# Fitting a nanobody to a YdhG-like protein

An isoleucine with lysines for neighbours stands on a helix of the target, a bacterial YdhG-like domain-containing protein. Nearby lie an acidic helical stretch and a loop with adjacent glycines. The binder is a nanobody, numbered sequentially along its chain rather than by an antibody scheme.

Target sequence: MLRNANSKSNDVLPGGVDEYIEKCPKDVQVRLTDIRIAIQAAAPGSTETVSYFQMPGYFYEGYDYNGMFAWFSFKKPHVRLHVRPPVLEDNKEDLGGYASTKAIVSFPVDRAIPKILVKKLVKASIKAMKQKNESA

Starting nanobody: QVQLVESGGGLVQAGGSLRLSCAASGFTISTKIMYWYRQAPGKEREWVAAIDDTGDDTEYADSVKGRFTISRDNAKNTVYLQMNSLKPEDTAVYYCYVGYRGSYWGQGTQVTVSA

Computed backbone of the complex, before any changes:
């Protein structure tokens, strides 16, 4: 039951995240795949889903929806990493020239993904998520 | 002023080795991700390697993995690229890069690998 819900949000077929990526232009697929790999490397054992926001998102089993810590998306001409506030503000000096909001940093599709930066931000987001959920 | 100065480039025969250095001034690298890029003639600048602030996490482009090693000496405010088993396709200008307060590039150092 839980797997089927993850696979069926909106136009996404079984596989969820794979289908999200496959529907993007081919050059975008390369970039989203690099972000996906970096998130998975920074978050071993996490669960990948599209069920909550119709975009790929990441959480650990044993935490509810409020335990999600990373997402990615495509919004032309960028691919985007989403993390929990205040991670981007706390790491502002590593973001270089990348455009960012409180929760979103944007990477141009025509450039390689800075995987070490993505991993640093995701690890910081996991720490923020755990601190909030464990102190509650 | 933020500056990055690369050195250690030169002409080397295929199969040889070079060690590039990037000396930083105007900021400390100890809290920053540091990068190497290269640009071959007629090609766009491409990423080569990255290293996190402590040196515990490194990443490499597939074309150099197993042959190149990025490292850092935070006390000397310097990043290195050890290049082994060099190939003619490694011929390029090599650039050090940091995203600190925008984007800063070094002037580059030429590496030429002869057949």

Every structure and verdict here is a computed prediction, with no affinity measured. Each step makes one mutation in the parent sequence, meaning the best design so far, and is judged against it.

## Step 1: Asp57→Pro

Problem: The binder's Asp57, in CDR2, rests against the target's Ile116 and forms a salt bridge with its Lys119. Is the Asp57→Pro variant predicted to be better, worse or tied?

Solution: Far worse, and the model cannot place it reliably on the target. Proline removes the charge that pairs with Lys119 and constrains the backbone, and either could be responsible. The parent stays.

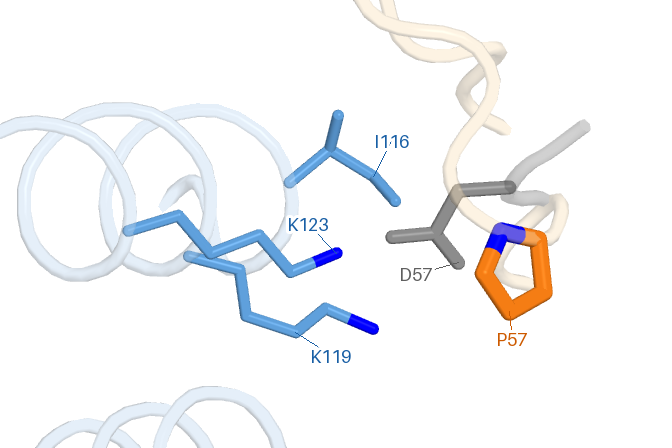
Asp57→Pro overlaid on the parent's pose near the target's Ile116, Lys119 and Lys123, with the old side chain gray, the new one orange and target residues blue. Each close-up shows one of several predicted models, with close polar atoms joined by dashes; the description keeps to bonds found in a majority of the models.

## Step 2: Tyr35→Phe

Problem: The binder's Tyr35, in CDR1, grazes the target's Pro114 and Leu117. Were the binder to carry Tyr35→Phe, how would it fare?

Solution: Likely far worse than the parent, with no dependable binding geometry. Only a hydroxyl is removed, so a polar tip may matter here, although such light contacts do not explain the drop. Tyr35 stays.

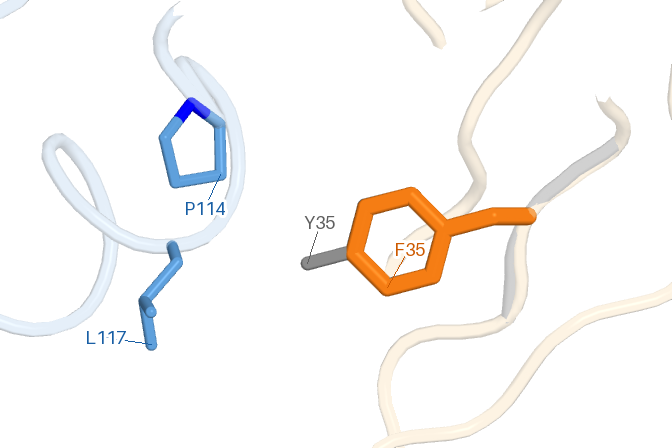
Tyr35→Phe overlaid on the parent's pose, with the target's Pro114 and Leu117.

## Step 3: Gly102→His

Problem: The binder's Gly102, in CDR3, brushes the target's loop at Gly96 and Gly97. Does Gly102→His reduce predicted binding?

Solution: Yes, greatly, and the position of the binder becomes uncertain. Glycine lets backbones approach closely and bend freely, so a side chain may crowd or distort this meeting of loops. The mutation is dropped.

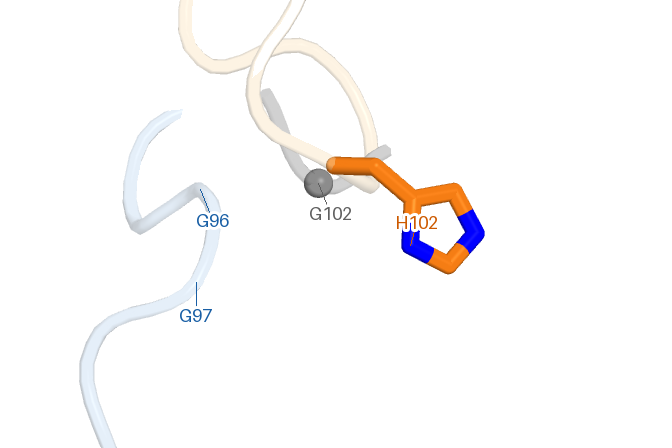
Gly102→His overlaid on the parent's pose, with the target's Gly96 and Gly97.

## Step 4: Arg101→Gln

Problem: The binder's Arg101, in CDR3, forms a salt bridge with the target's Glu93. Is predicted binding preserved, improved or reduced following Arg101→Gln?

Solution: Improved. Gln101 only skims Glu93, but the binder's Ile33 gains contact with the target's Asp94. An exposed salt bridge can be worth little, and the smaller, neutral residue may let the binder settle closer. Gln101 enters the parent sequence.

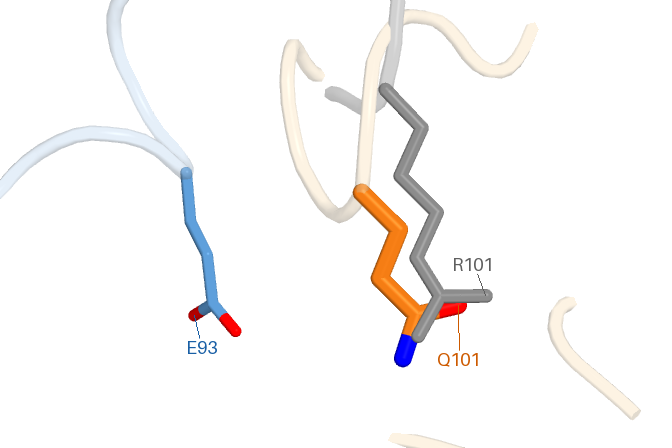
Arg101→Gln beside the target's Glu93.

## Step 5: Glu59→Asp

Problem: The binder's Glu59, in CDR2, now lies against the target's Lys115 and Ile116. Which label does the prediction give Glu59→Asp: better, worse or tie?

Solution: Better. Asp59 keeps the Ile116 contact and gives up Lys115. A shorter, less flexible acid may fit more neatly while still complementing this lysine-rich helix, though no new contact accounts for the gain. Asp59 is carried forward.

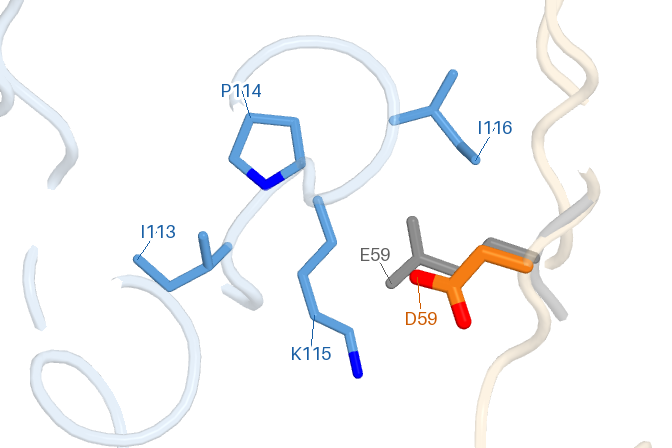
Glu59→Asp with the target's Ile113, Pro114, Lys115 and Ile116.

## Step 6: Asp53→Gln

Problem: The binder's Asp53, in CDR2, has no consistent contact with the target. How would a binder carrying Asp53→Gln compare with the parent?

Solution: Likely worse. Gln53 just reaches the target's Lys120. The aspartate's charge probably attracts that lysine even without steady contact, and a neutral amide cannot do the same. Asp53 stays.

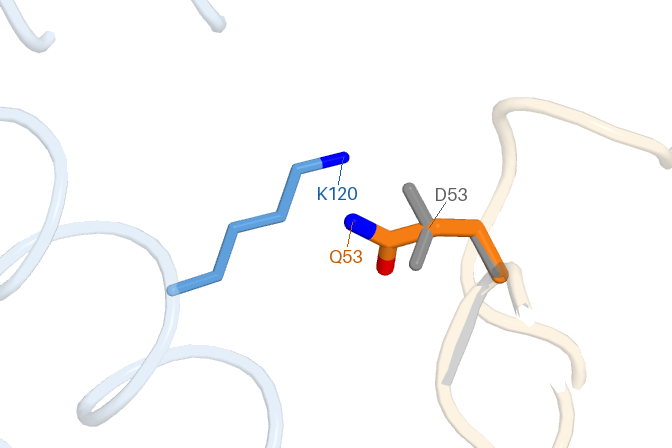
Asp53→Gln beside the target's Lys120.

## Step 7: Asp59→Ser

Problem: The binder's Asp59 sits against the target's Ile116. Does Asp59→Ser weaken the modelled binding?

Solution: Yes, severely, and no trustworthy arrangement of the complex emerges. Serine is smaller and uncharged, which suggests that shortening helps here only while the acidic group remains. The parent keeps Asp59.

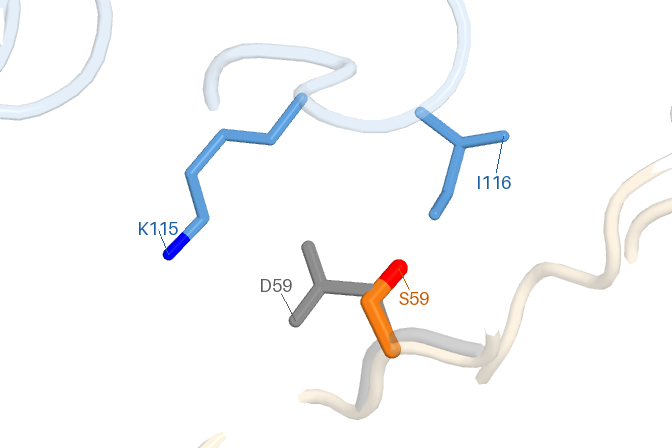
Asp59→Ser overlaid on the parent's pose, with the target's Lys115 and Ile116.

## Step 8: Asp57→Ser

Problem: The binder's Asp57 still touches the target's Ile116 and pairs with its Lys119. After Asp57→Ser, is computed binding preserved, improved or reduced?

Solution: Sharply reduced. Ser57 loses the salt bridge and only grazes Ile116 and Lys119. Serine lacks proline's backbone constraint yet also fares badly, pointing to the missing carboxylate as the shared cause. Asp57 stays.

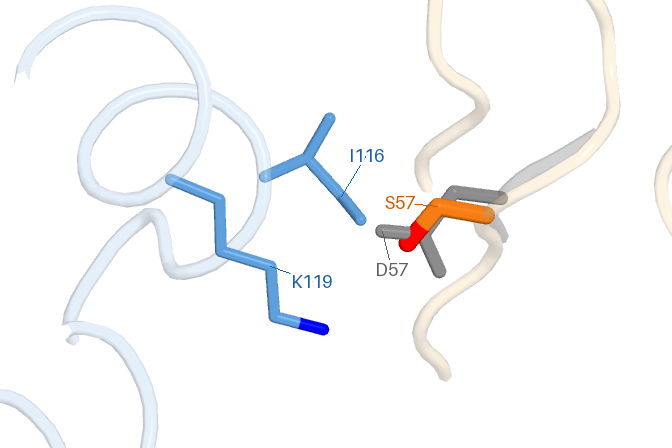
Asp57→Ser with the target's Ile116 and Lys119.

## Step 9: Tyr100→Arg

Problem: The binder's Tyr100, in CDR3, leans on the target's Glu93, and their backbones share a hydrogen bond. Does the model tag Tyr100→Arg as better, worse or a tie?

Solution: Far worse. The backbone bond survives, but the packing goes and no salt bridge replaces it. A long, charged side chain seems poorly suited to this spot, despite the nearby acid. The mutation is discarded.

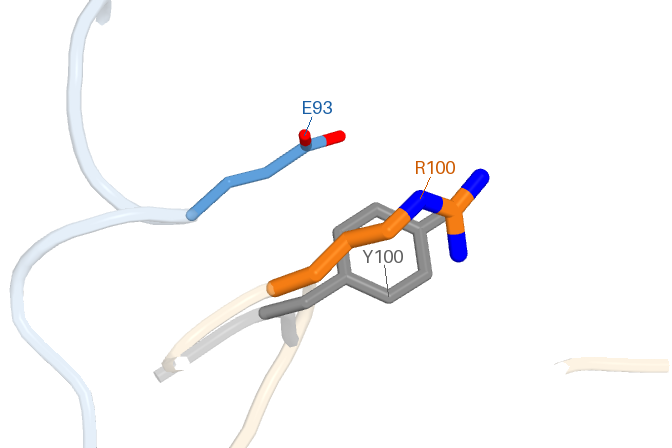
Tyr100→Arg beside the target's Glu93.

## Step 10: Thr31→Leu

Problem: The binder's Thr31, in CDR1, is linked to the target's Lys120 by a backbone hydrogen bond. Were it to become Thr31→Leu, how would the design fare?

Solution: Likely far worse. The hydrogen bond disappears, leaving Leu31 with glancing contacts to the target's Asp94 and Lys120. The larger, nonpolar side chain may shift CDR1 out of bonding position. Thr31 stays.

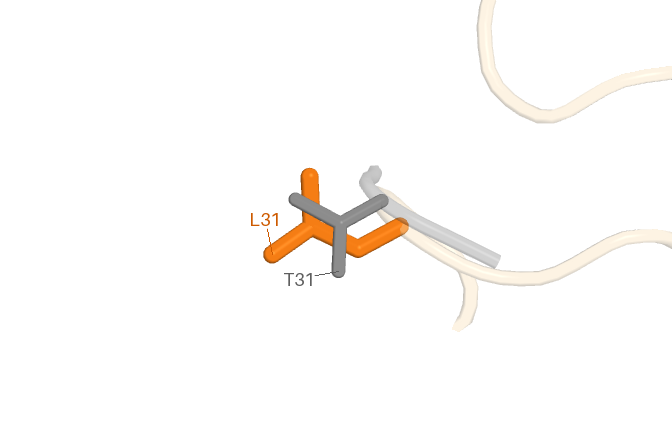
Thr31→Leu, with no target residue close enough to be drawn.

## Step 11: Gly99→Leu

Problem: The binder's Gly99, in CDR3, hydrogen-bonds backbone to backbone with the target's Gly96. Does Gly99→Leu lower the expected binding?

Solution: Yes, by a wide margin, and the model finds no convincing way to seat the binder. With the backbones so close, there is probably no room for leucine. Gly99 stays.

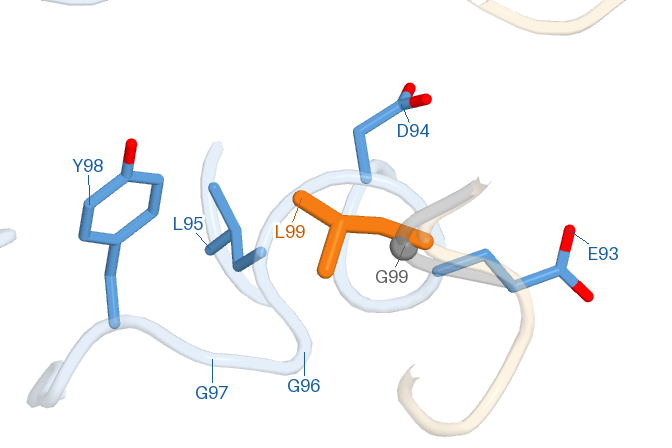
Gly99→Leu with the target's stretch from Glu93 to Tyr98.

## Step 12: Gly102→Arg

Problem: The binder's Gly102 still lightly touches the target's Gly96 and Gly97. Is modelled binding preserved, improved or reduced by Gly102→Arg?

Solution: Reduced. Arg102 brushes only Gly96, and the binder's Tyr100 loses its backbone bond to the target's Glu93. As with histidine, added bulk appears to disturb the seating of CDR3. The parent is unchanged.

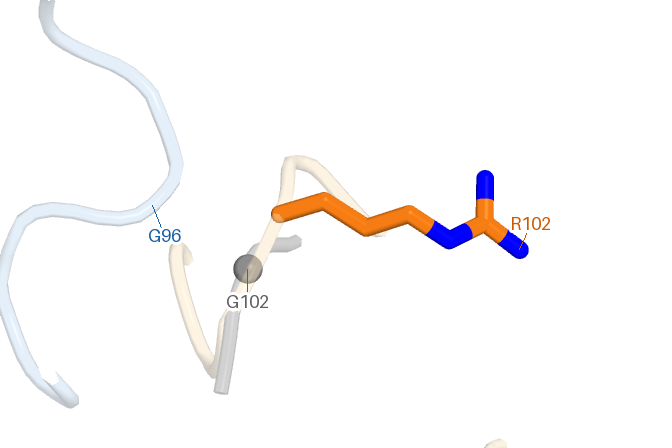
Gly102→Arg beside the target's Gly96.

## Step 13: Lys32→Leu

Problem: The binder's Lys32, in CDR1, starts out salt-bridged to the target's Glu93, but in the current parent merely skims Glu93 and Asp94. Is Lys32→Leu predicted to be better, worse or tied?

Solution: Better. Leu32 nestles against Glu93. Elsewhere, the binder's Asp53 gains a salt bridge with the target's Lys120, and the binder's Gly102 a backbone-to-backbone hydrogen bond with the target's Gly97. Trading a loosely engaged charge for nonpolar packing may seat the whole binder more snugly. Leu32 joins the parent sequence.

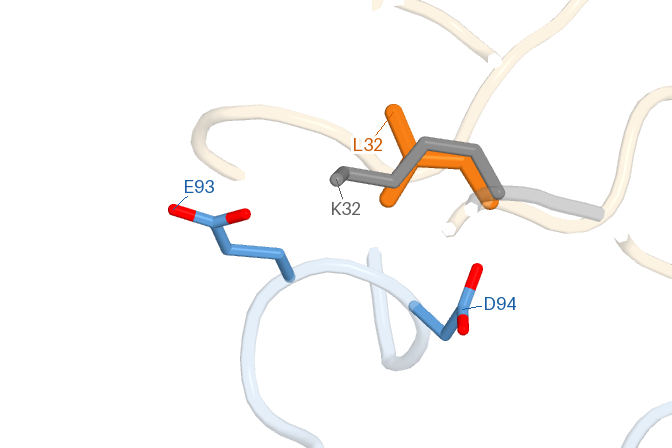
Lys32→Leu with the target's Glu93 and Asp94.

## Step 14: Tyr100→Ile

Problem: The binder's Tyr100 still lies against the target's Glu93 and bonds to its backbone. How would the binder fare with Tyr100→Ile?

Solution: Likely better than the parent. Ile100 keeps the backbone bond and loses the packing, just as arginine does, so the contacts do not explain their opposite outcomes. Perhaps the compact, β-branched isoleucine steadies the backbone in its bonding shape. Ile100 is carried forward.

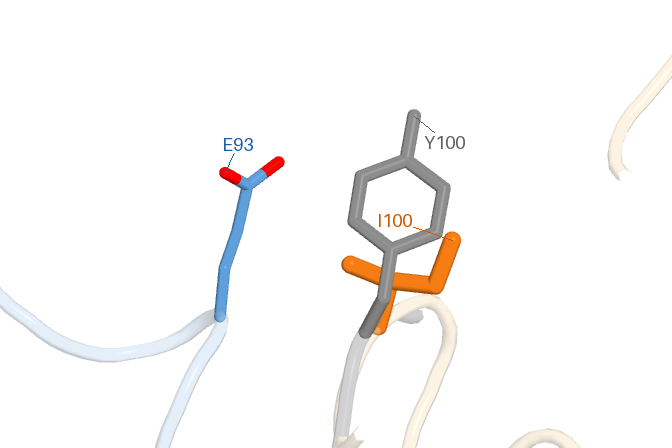
Tyr100→Ile beside the target's Glu93.

## Step 15: Asp59→Tyr

Problem: The binder's Asp59 remains in contact with the target's Ile116. Does Asp59→Tyr reduce binding in the prediction?

Solution: Yes, heavily, leaving the binder without a reliable placement. Both a small and a large neutral residue fall well short here, so this position probably needs negative charge. Asp59 stays.

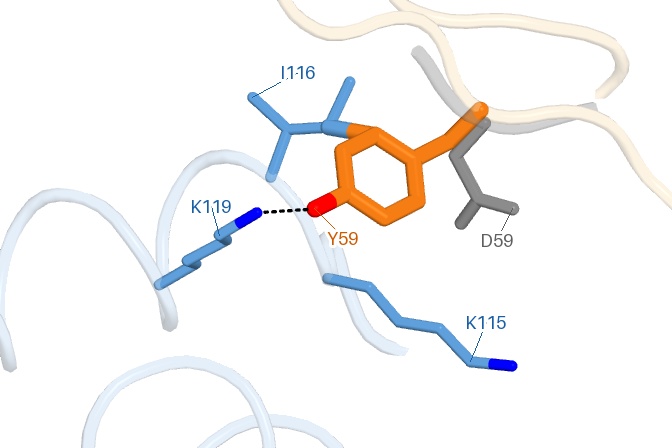
Asp59→Tyr overlaid on the parent's pose, with the target's Lys115, Ile116 and Lys119.

## Step 16: Tyr35→Arg

Problem: The binder's Tyr35 still makes faint contact with the target's Pro114 and Leu117. Following Tyr35→Arg, is predicted binding preserved, improved or reduced?

Solution: Roughly preserved. Arg35 grazes the target's Asp94 and Leu117. Arginine and tyrosine both end in hydrogen-bonding groups, which phenylalanine lacks, so a polar tip may matter more than a ring, although phenylalanine is tested in an earlier parent. With no clear gain, Tyr35 stays.

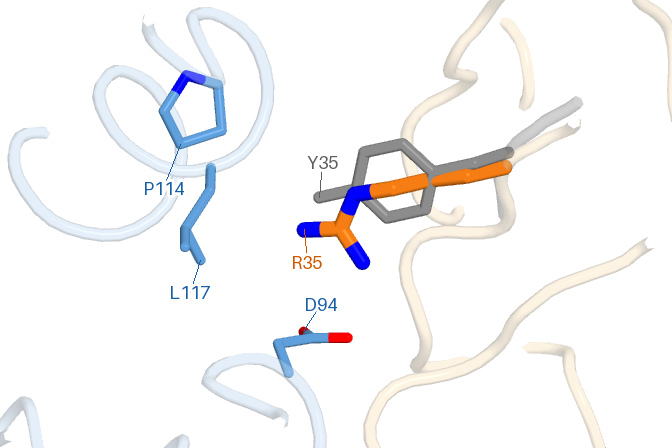
Tyr35→Arg with the target's Asp94, Pro114 and Leu117.

## The resulting design

The best design carries Lys32→Leu, Glu59→Asp, Tyr100→Ile and Arg101→Gln. It is predicted to be far better than the starting nanobody, and its interface is modelled with confidence.

Final nanobody: QVQLVESGGGLVQAGGSLRLSCAASGFTISTLIMYWYRQAPGKEREWVAAIDDTGDDTDYADSVKGRFTISRDNAKNTVYLQMNSLKPEDTAVYYCYVGIQGSYWGQGTQVTVSA

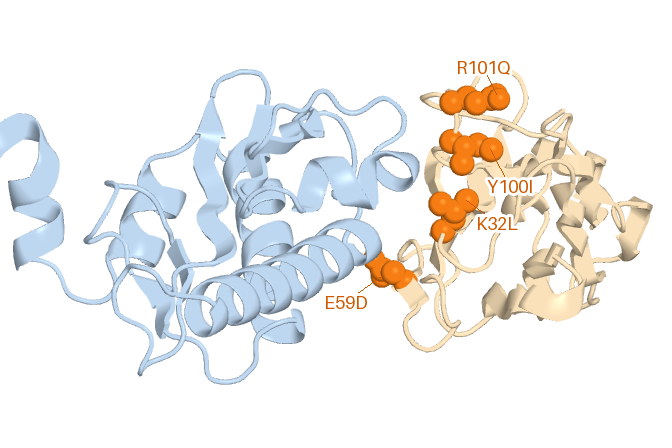
The final complex, with the target pale blue, the binder pale orange and the side chains that differ from the start as orange spheres.

## What does this target want from a binder?

Facing the target's lysine-rich helix, the predictions favor aspartates in CDR2. The binder's Asp53 pairs with Lys120 and its Asp57 with Lys119, while its Asp59 adjoins Ile116. Every neutral replacement tried at these positions fares worse.

In CDR1, the predictions favor keeping Thr31 for its hydrogen bond to the target's Lys120, and a polar-tipped residue at position 35. The binder's Ile33, never mutated, spans the site: it touches the target's Asp94, Ile116, Leu117 and Lys120 and makes a backbone hydrogen bond with Asp94. The binder's Ala50, also untested, helps cover Ile116.

Around the target's Glu93, the predictions favor uncharged binder residues: Leu32, Ile100 and Gln101. CDR3 holds on through its backbone, with Ile100 bonded to the target's Glu93 and Gly102 to its Gly97. The changes to avoid are bulk at the binder's Gly99 or Gly102, loss of the CDR2 acids, and positive charge placed near Glu93 simply because it is acidic.